The target is an Agenet domain-containing protein from Mesangiospermae, the group that holds most flowering plants; the chain used here may be only one domain of it. Agenet domains are relatives of the Tudor family, whose members often recognise other proteins.

Target sequence: MGFSRGDLVEVVSKEDGFLGSYYEAIVVCQPLKKDYIVQYKTLLKDDQSDPLTEFVTHSELRPVPPEIPVSRFNLNDQVDAFGNDGWWVGRITGKIGSRYFVYFECSGDECGYFISDLRVHQDWIDGKWVCSK

The site is a mostly nonpolar patch with charge around its rim. Strand residues I26, V28, I37, T53 and F55 supply much of the surface, loop residues P31, L32 and L52 extend it, and K45, R5, E54 and E60 bring charge. The binder is a nanobody, numbered here simply by position along its chain.

Starting nanobody: QVQLVETGGGLVQAGGSLRLSCAASGNTSGIAIMGWFRQAPGKQRELVAAINNEGKTRYADSVKGRFTISRDNTKGSVYLQMNSLKPEDTAVYYCAAWFIRNVEDSEIYWGRGTQVTVSS

Here is the predicted structure of the unmutated complex.
Amino acid sequence: MGFSRGDLVEVVSKEDGFLGSYYEAIVVCQPLKKDYIVQYKTLLKDDQSDPLTEFVTHSELRPVPPEIPVSRFNLNDQVDAFGNDGWWVGRITGKIGSRYFVYFECSGDECGYFISDLRVHQDWIDGKWVCSK
Amino acid sequence: QVQLVETGGGLVQAGGSLRLSCAASGNTSGIAIMGWFRQAPGKQRELVAAINNEGKTRYADSVKGRFTISRDNTKGSVYLQMNSLKPEDTAVYYCAAWFIRNVEDSEIYWGRGTQVTVSS
């Protein structure tokens, strides 16, 4: 099943430097069967005048994942952390006070996040949401 | 209203090069994305290359490393440099431009196409 004009989606980047990230966007149109134009919700053009618009393929899009409410995360849980206008895949390495620390394998960085900036990581595989093991 | 006119097509031997040009006229200031598509006889139209007004490019796998798209935002023009041409590249090449104000106010414009024929 494809995406339609107005759908809220996440762009799943395959580019170096953006591996493991998800950015929210809205489908503008579908020029061909497997091709879409999206406008990002928060990413802006370089001059910051308007939201960024991009040509993407069906394989670079997924729906917005369902919310999975949790009261806490445990060591080694796979999470998405919100930063720089997008969600970044990482793993819980600890907690100090109200902050969870998340390690990002792609960059080697470790940063602290409040639970409100974290979500359970999910993969979109063959039209189904799959939680990490 | 946007009108697109392609030029630069023709007959070329395999291994040769061509440069396609597409000139946009009319109200071009709202064009967010321009691109090139192609359609061979009996086949569906397919993306060749696209470029947004920030210069980010996208290519079909079959043309990566051989074709280069570029854009002149001030003229509303887009270009396709086609190198190392193969007979499989034979098609009518269409320019496309997306006018996008927002999700509900968008329109696509197509050119009439220019024939590219690559002989073996």

In the starting model, the binder's I33 (CDR1), A50 (CDR2) and W98 (CDR3) lay against the nonpolar patch, while CDR2 residues E54, K56 and R58 reached the polar rim. Everything that follows, structures and outcomes alike, was computed from predicted complexes judged at their interface, not measured in a laboratory. Each round altered the incumbent, meaning the best design so far.

The first round combined K56R and W98Y. In CDR2, K56 formed salt bridges with the target's E15 and E54; in CDR3, W98 packed against P31, I37 and F55. The predicted effect was neutral, and the starting design remained the incumbent. R56 kept both salt bridges, and Y98 held P31 and I37 but exchanged F55 for C29. Both substitutions preserved the broad character of the side chain, positive in one case and aromatic in the other, which probably explains the small change.

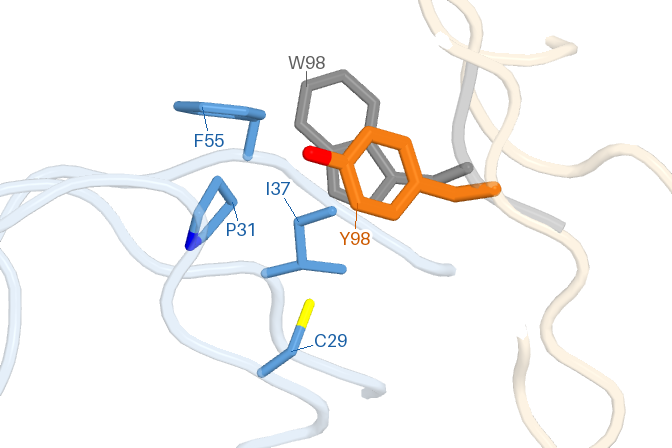
W98Y beside target residues C29, P31, I37 and F55, with the old side chain in gray, the new one in orange and the target in blue. Dashes in these pictures mark polar contacts in a single prediction; only those that persist from model to model count as bonds in the text.

The next round tested E54A in CDR2. The binder's E54 packed on the target's K45 and D46 and its side chain hydrogen-bonded to the backbone of D46, yet its negative charge also sat near D46 and D47. Predicted affinity was essentially unchanged, so the incumbent stayed. A54 made only slight contact with L52. Losing the hydrogen bond may have been offset by relief from the neighbouring like charges.

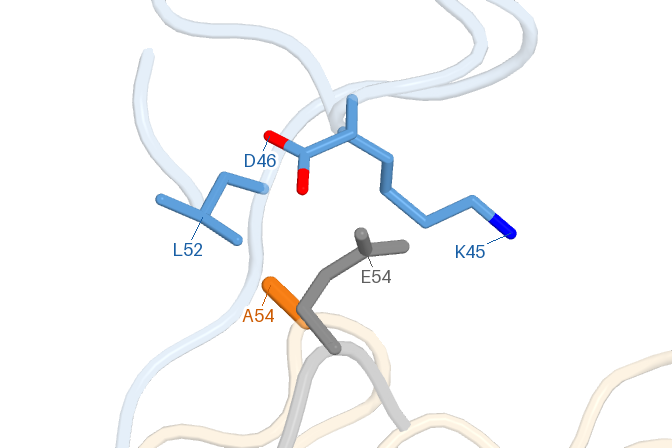
E54A beside target residues K45, D46 and L52.

Then came I33K, A50M and R58K together. I33 packed on I37, T53 and E54 of the target, and A50 on F55. R58 packed on F55 and V56, hydrogen-bonded to the backbone of F55 and paired with E60. The combination was expected to hurt binding badly, and it was set aside. The model could not place the altered residues with confidence, so no new contacts can be read. One plausible contributor is the charge that K33 would bring to a largely nonpolar contact, but the round cannot separate the three.

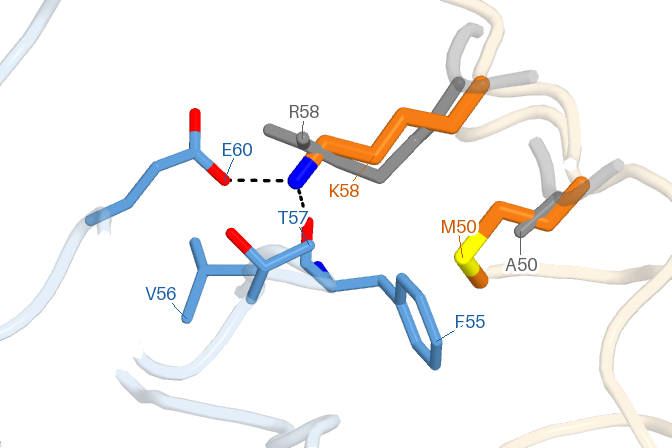
A50M and R58K beside target residues F55, V56, T57 and E60.

N52F was next paired with R58K, both in CDR2. The side chain of N52 hydrogen-bonded to the backbone of the target's T53, and R58 had the F55, V56 and E60 contacts just described. The modelled interface deteriorated, and the incumbent was kept. Neither new residue had a reliable position. Phenylalanine's side chain cannot form the hydrogen bond that asparagine made, which may be part of the cost.

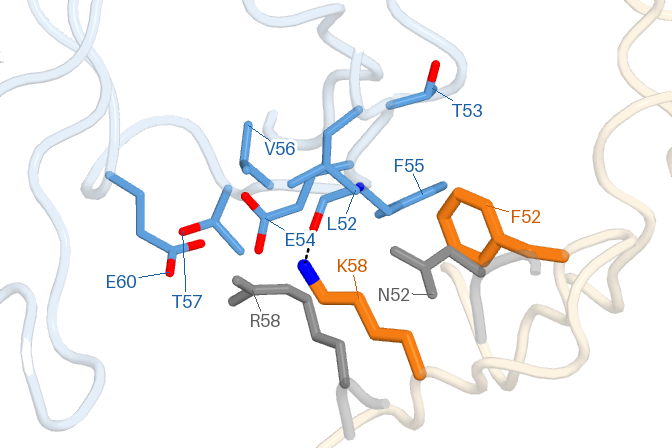
N52F and R58K beside target residues L52, T53, E54, F55, V56, T57 and E60.

W98F was tried alone. As before, W98 in CDR3 lay against P31, I37 and F55. This substitution was predicted to strengthen binding, and the W98F design became the new incumbent. F98 still packed on P31 and I37 but gave up F55, while the binder's I108, later in CDR3, gained contacts with C29 and P31. Perhaps the smaller aromatic ring left room for CDR3 to settle more favourably.

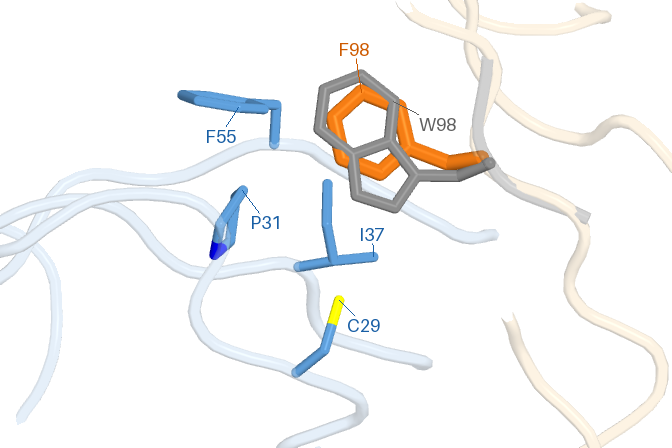
W98F beside target residues C29, P31, I37 and F55.

With F98 in place, the following round joined E54L, K56R and I100L. E54 held K45 and D46, K56 paired with the target's E15 and E54, and I100 in CDR3 packed on V28. Predicted affinity decreased, and none of the three was carried forward. L54 kept only K45, R56 kept only the E54 salt bridge, and L100 added T53 to V28, while the binder's A32 lost T53. Fewer polar contacts may have contributed, although E54A had shed the same hydrogen bond at no predicted cost.

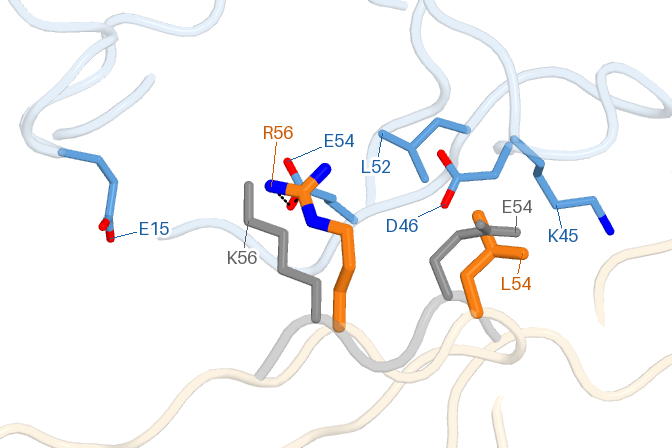
E54L and K56R beside target residues E15, K45, D46, L52 and E54.

Another combination brought K56R, R58K and I108S. K56 paired with E15 and E54, R58 packed on F55, hydrogen-bonded to its backbone and paired with E60, and I108 touched C29 and P31. The modelled interface improved, and all three substitutions entered the incumbent. R56 kept its salt bridge with E54 and packed on L52, but lost E15. K58 retained F55 and E60, presumably because lysine is also positively charged; S108 had no steady contact. The contacts alone do not explain the gain, nor can it be assigned to one substitution.

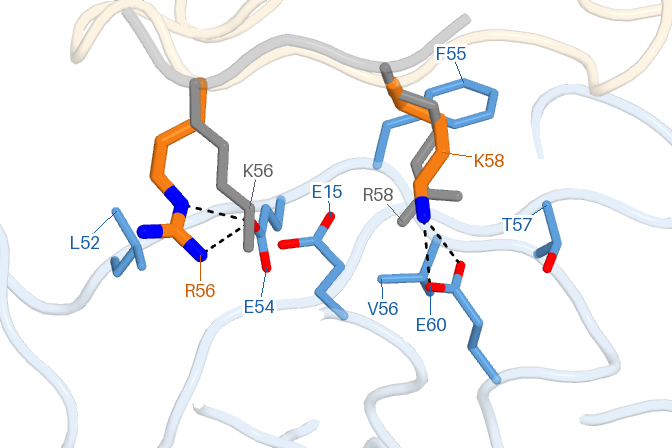
K56R and R58K beside target residues E15, L52, E54, F55, V56, T57 and E60.

E54Y, I100L and D105I were then introduced together. E54 now packed on K45 and L52 as well as hydrogen-bonding to the backbone of D46; I100 packed on V28 and I37; D105 in CDR3 had no steady contact. The predicted effect was strongly negative, leaving the incumbent unchanged. Y54 packed on K45 and hydrogen-bonded to its backbone, L100 swapped I37 for Q39 and T53, and I105 only grazed R5. These contacts do not account for so large a loss.

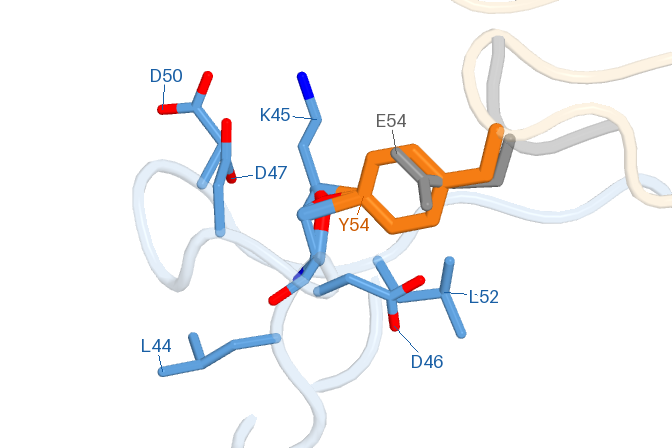
E54Y beside target residues L44, K45, D46, D47, D50 and L52.

A further round combined E54L, F98L and E104R. E54 had the contacts just described, F98 packed on P31 and I37, and E104 in CDR3 hydrogen-bonded through its backbone to the target's R5. Binding was predicted to weaken greatly, and the incumbent stood. None of the new residues could be placed confidently. R104 would bring positive charge near the target's R5, a possible source of repulsion, but the loss of the aromatic ring at 98 is confounded with it.

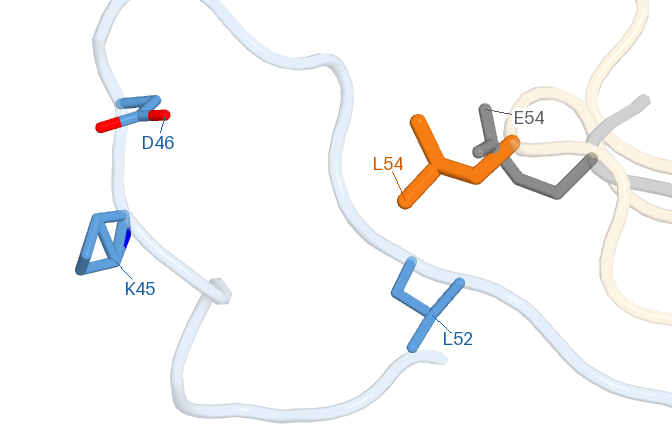
E54L beside target residues K45, D46 and L52.

V103A, also in CDR3, was examined by itself. V103 packed on I26. The outcome was level with the incumbent, which was retained. A103 still packed on I26, and its backbone hydrogen-bonded to R5. The small nonpolar side chain was apparently enough to preserve this contact.

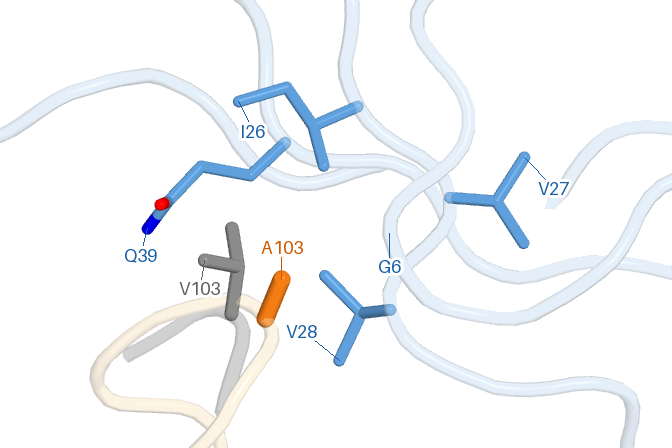
V103A beside target residues G6, I26, V27, V28 and Q39.

S106V followed, again in CDR3, where S106 made only slight contact with V28 and C29. No meaningful shift in binding was predicted, and the substitution was not kept. V106 packed more fully on both residues, as a larger nonpolar side chain might, and R56 gained a salt bridge with E15. Extra contacts, evidently, need not bring a predicted gain.

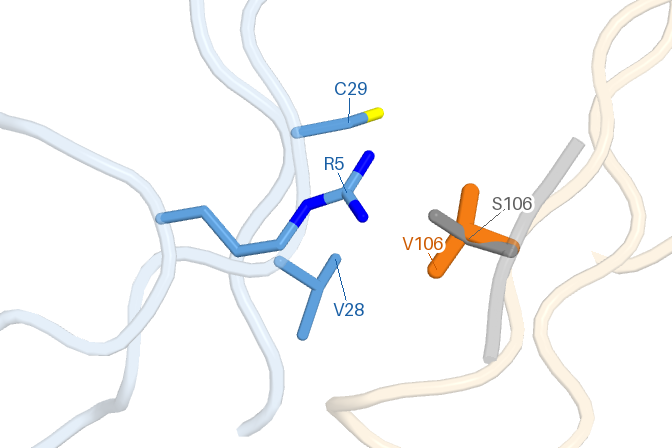
S106V beside target residues R5, V28 and C29.

I33L was a close swap in CDR1. I33 packed on I37, T53, E54 and F55 of the target. Even so, it was expected to hurt binding, and I33 remained. L33 touched the same four residues, so the contacts do not explain the loss; the different branching of leucine may have fitted less well.

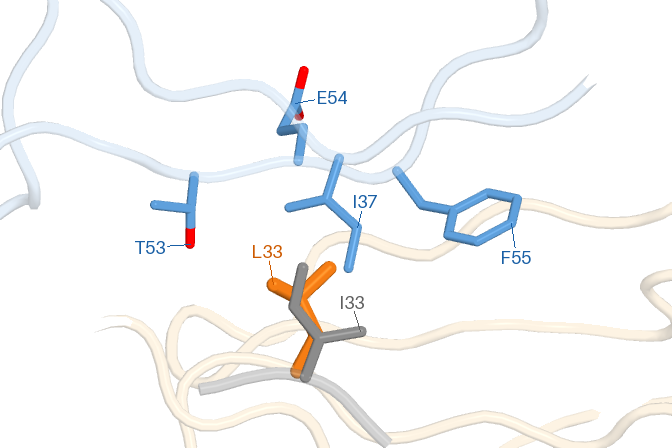
I33L beside target residues I37, T53, E54 and F55.

The same position changed again in I33T, F98D and E104R. I33 had those four contacts, F98 packed on P31 and I37, and E104 hydrogen-bonded through its backbone to R5. The modelled interface deteriorated severely, and the incumbent held. No altered residue had a dependable position. A negative charge at 98, facing nonpolar P31 and I37, is a likely contributor, though not an isolated one.

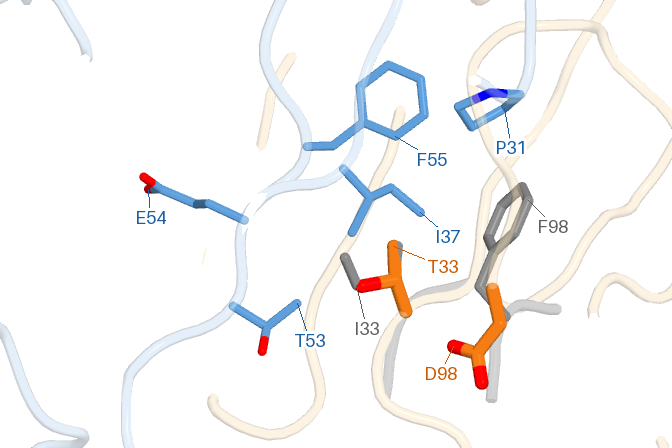
I33T and F98D beside target residues P31, I37, T53, E54 and F55, with the variant laid onto the earlier design's pose.

N53D and E54V altered neighbouring CDR2 positions. N53 made slight contact with K45; E54 packed on K45 and L52 and hydrogen-bonded to the backbone of D46, with its charge close to that acid. Predicted affinity increased, and both substitutions joined the incumbent. D53 formed a salt bridge with K45, and V54 packed on K45. Opposite charges at D53 and K45 offer a sensible reason, but the two substitutions were not tested separately.

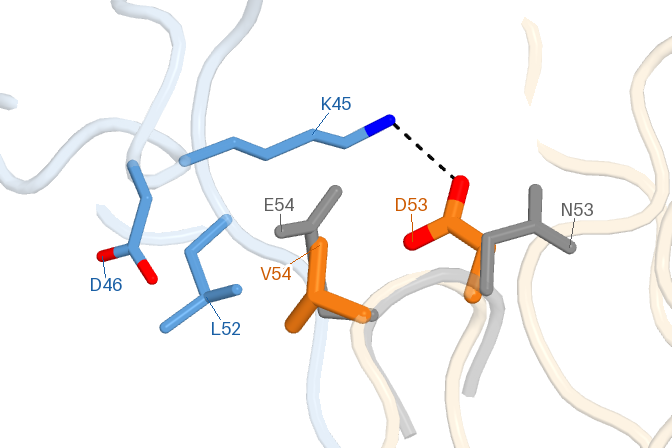
N53D and E54V beside target residues K45, D46 and L52.

R56Y and I100S were tested next. R56 packed on L52 and paired with the target's E54; I100 packed on V28, I37 and T53. The prediction was a near tie, so the incumbent was not replaced. Y56 kept L52 without the salt bridge, and S100 kept only T53. The binder's V103 lost I26, while its E107 gained a salt bridge with R5, which may have balanced part of the loss.

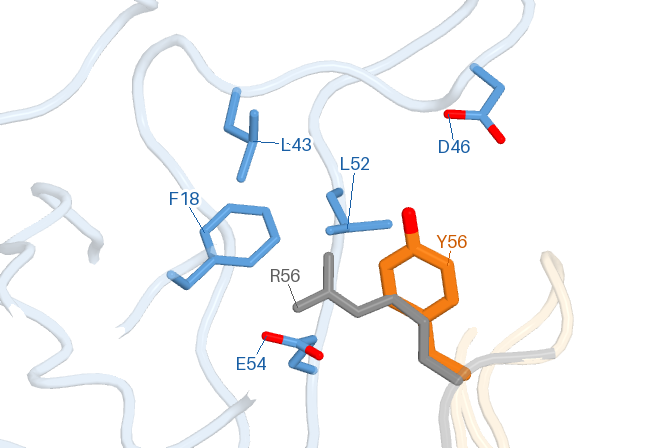
R56Y beside target residues F18, L43, D46, L52 and E54.

The overall best was therefore the design carrying N53D, E54V, K56R, R58K, W98F and I108S. It was predicted to be far better than the start, with moderate confidence in its interface.

Final nanobody: QVQLVETGGGLVQAGGSLRLSCAASGNTSGIAIMGWFRQAPGKQRELVAAINDVGRTKYADSVKGRFTISRDNTKGSVYLQMNSLKPEDTAVYYCAAFFIRNVEDSESYWGRGTQVTVSS

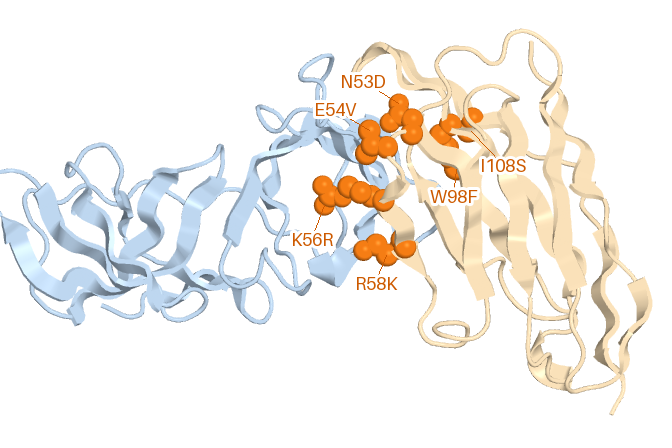
The whole final complex, with the target in pale blue, the binder in pale orange and the side chains that differ from the start as orange spheres.

For this target, the predictions favor a nonpolar core with matched charges around it. Position 33 favors isoleucine: leucine alone was worse, and sets containing lysine or threonine there fared very badly. Position 98 favors an aromatic side chain against P31 and I37, phenylalanine above tryptophan; leucine and aspartate appeared only in heavily losing combinations. At position 58, a positive charge can meet E60, and lysine was compatible with a gain. Asparagine at 52 can hydrogen-bond to the backbone of T53, and phenylalanine there is suspect.

Near K45, aspartate at 53 with valine at 54 worked well as a pair, while larger replacements at 54 appeared only in losing sets. Positions 103 and 106 tolerated the changes tried, and 56 and 100 tolerated theirs together. The main things to avoid are charge against the nonpolar patch, possibly positive charge at 104 near R5, and the assumption that more contacts mean stronger predicted binding.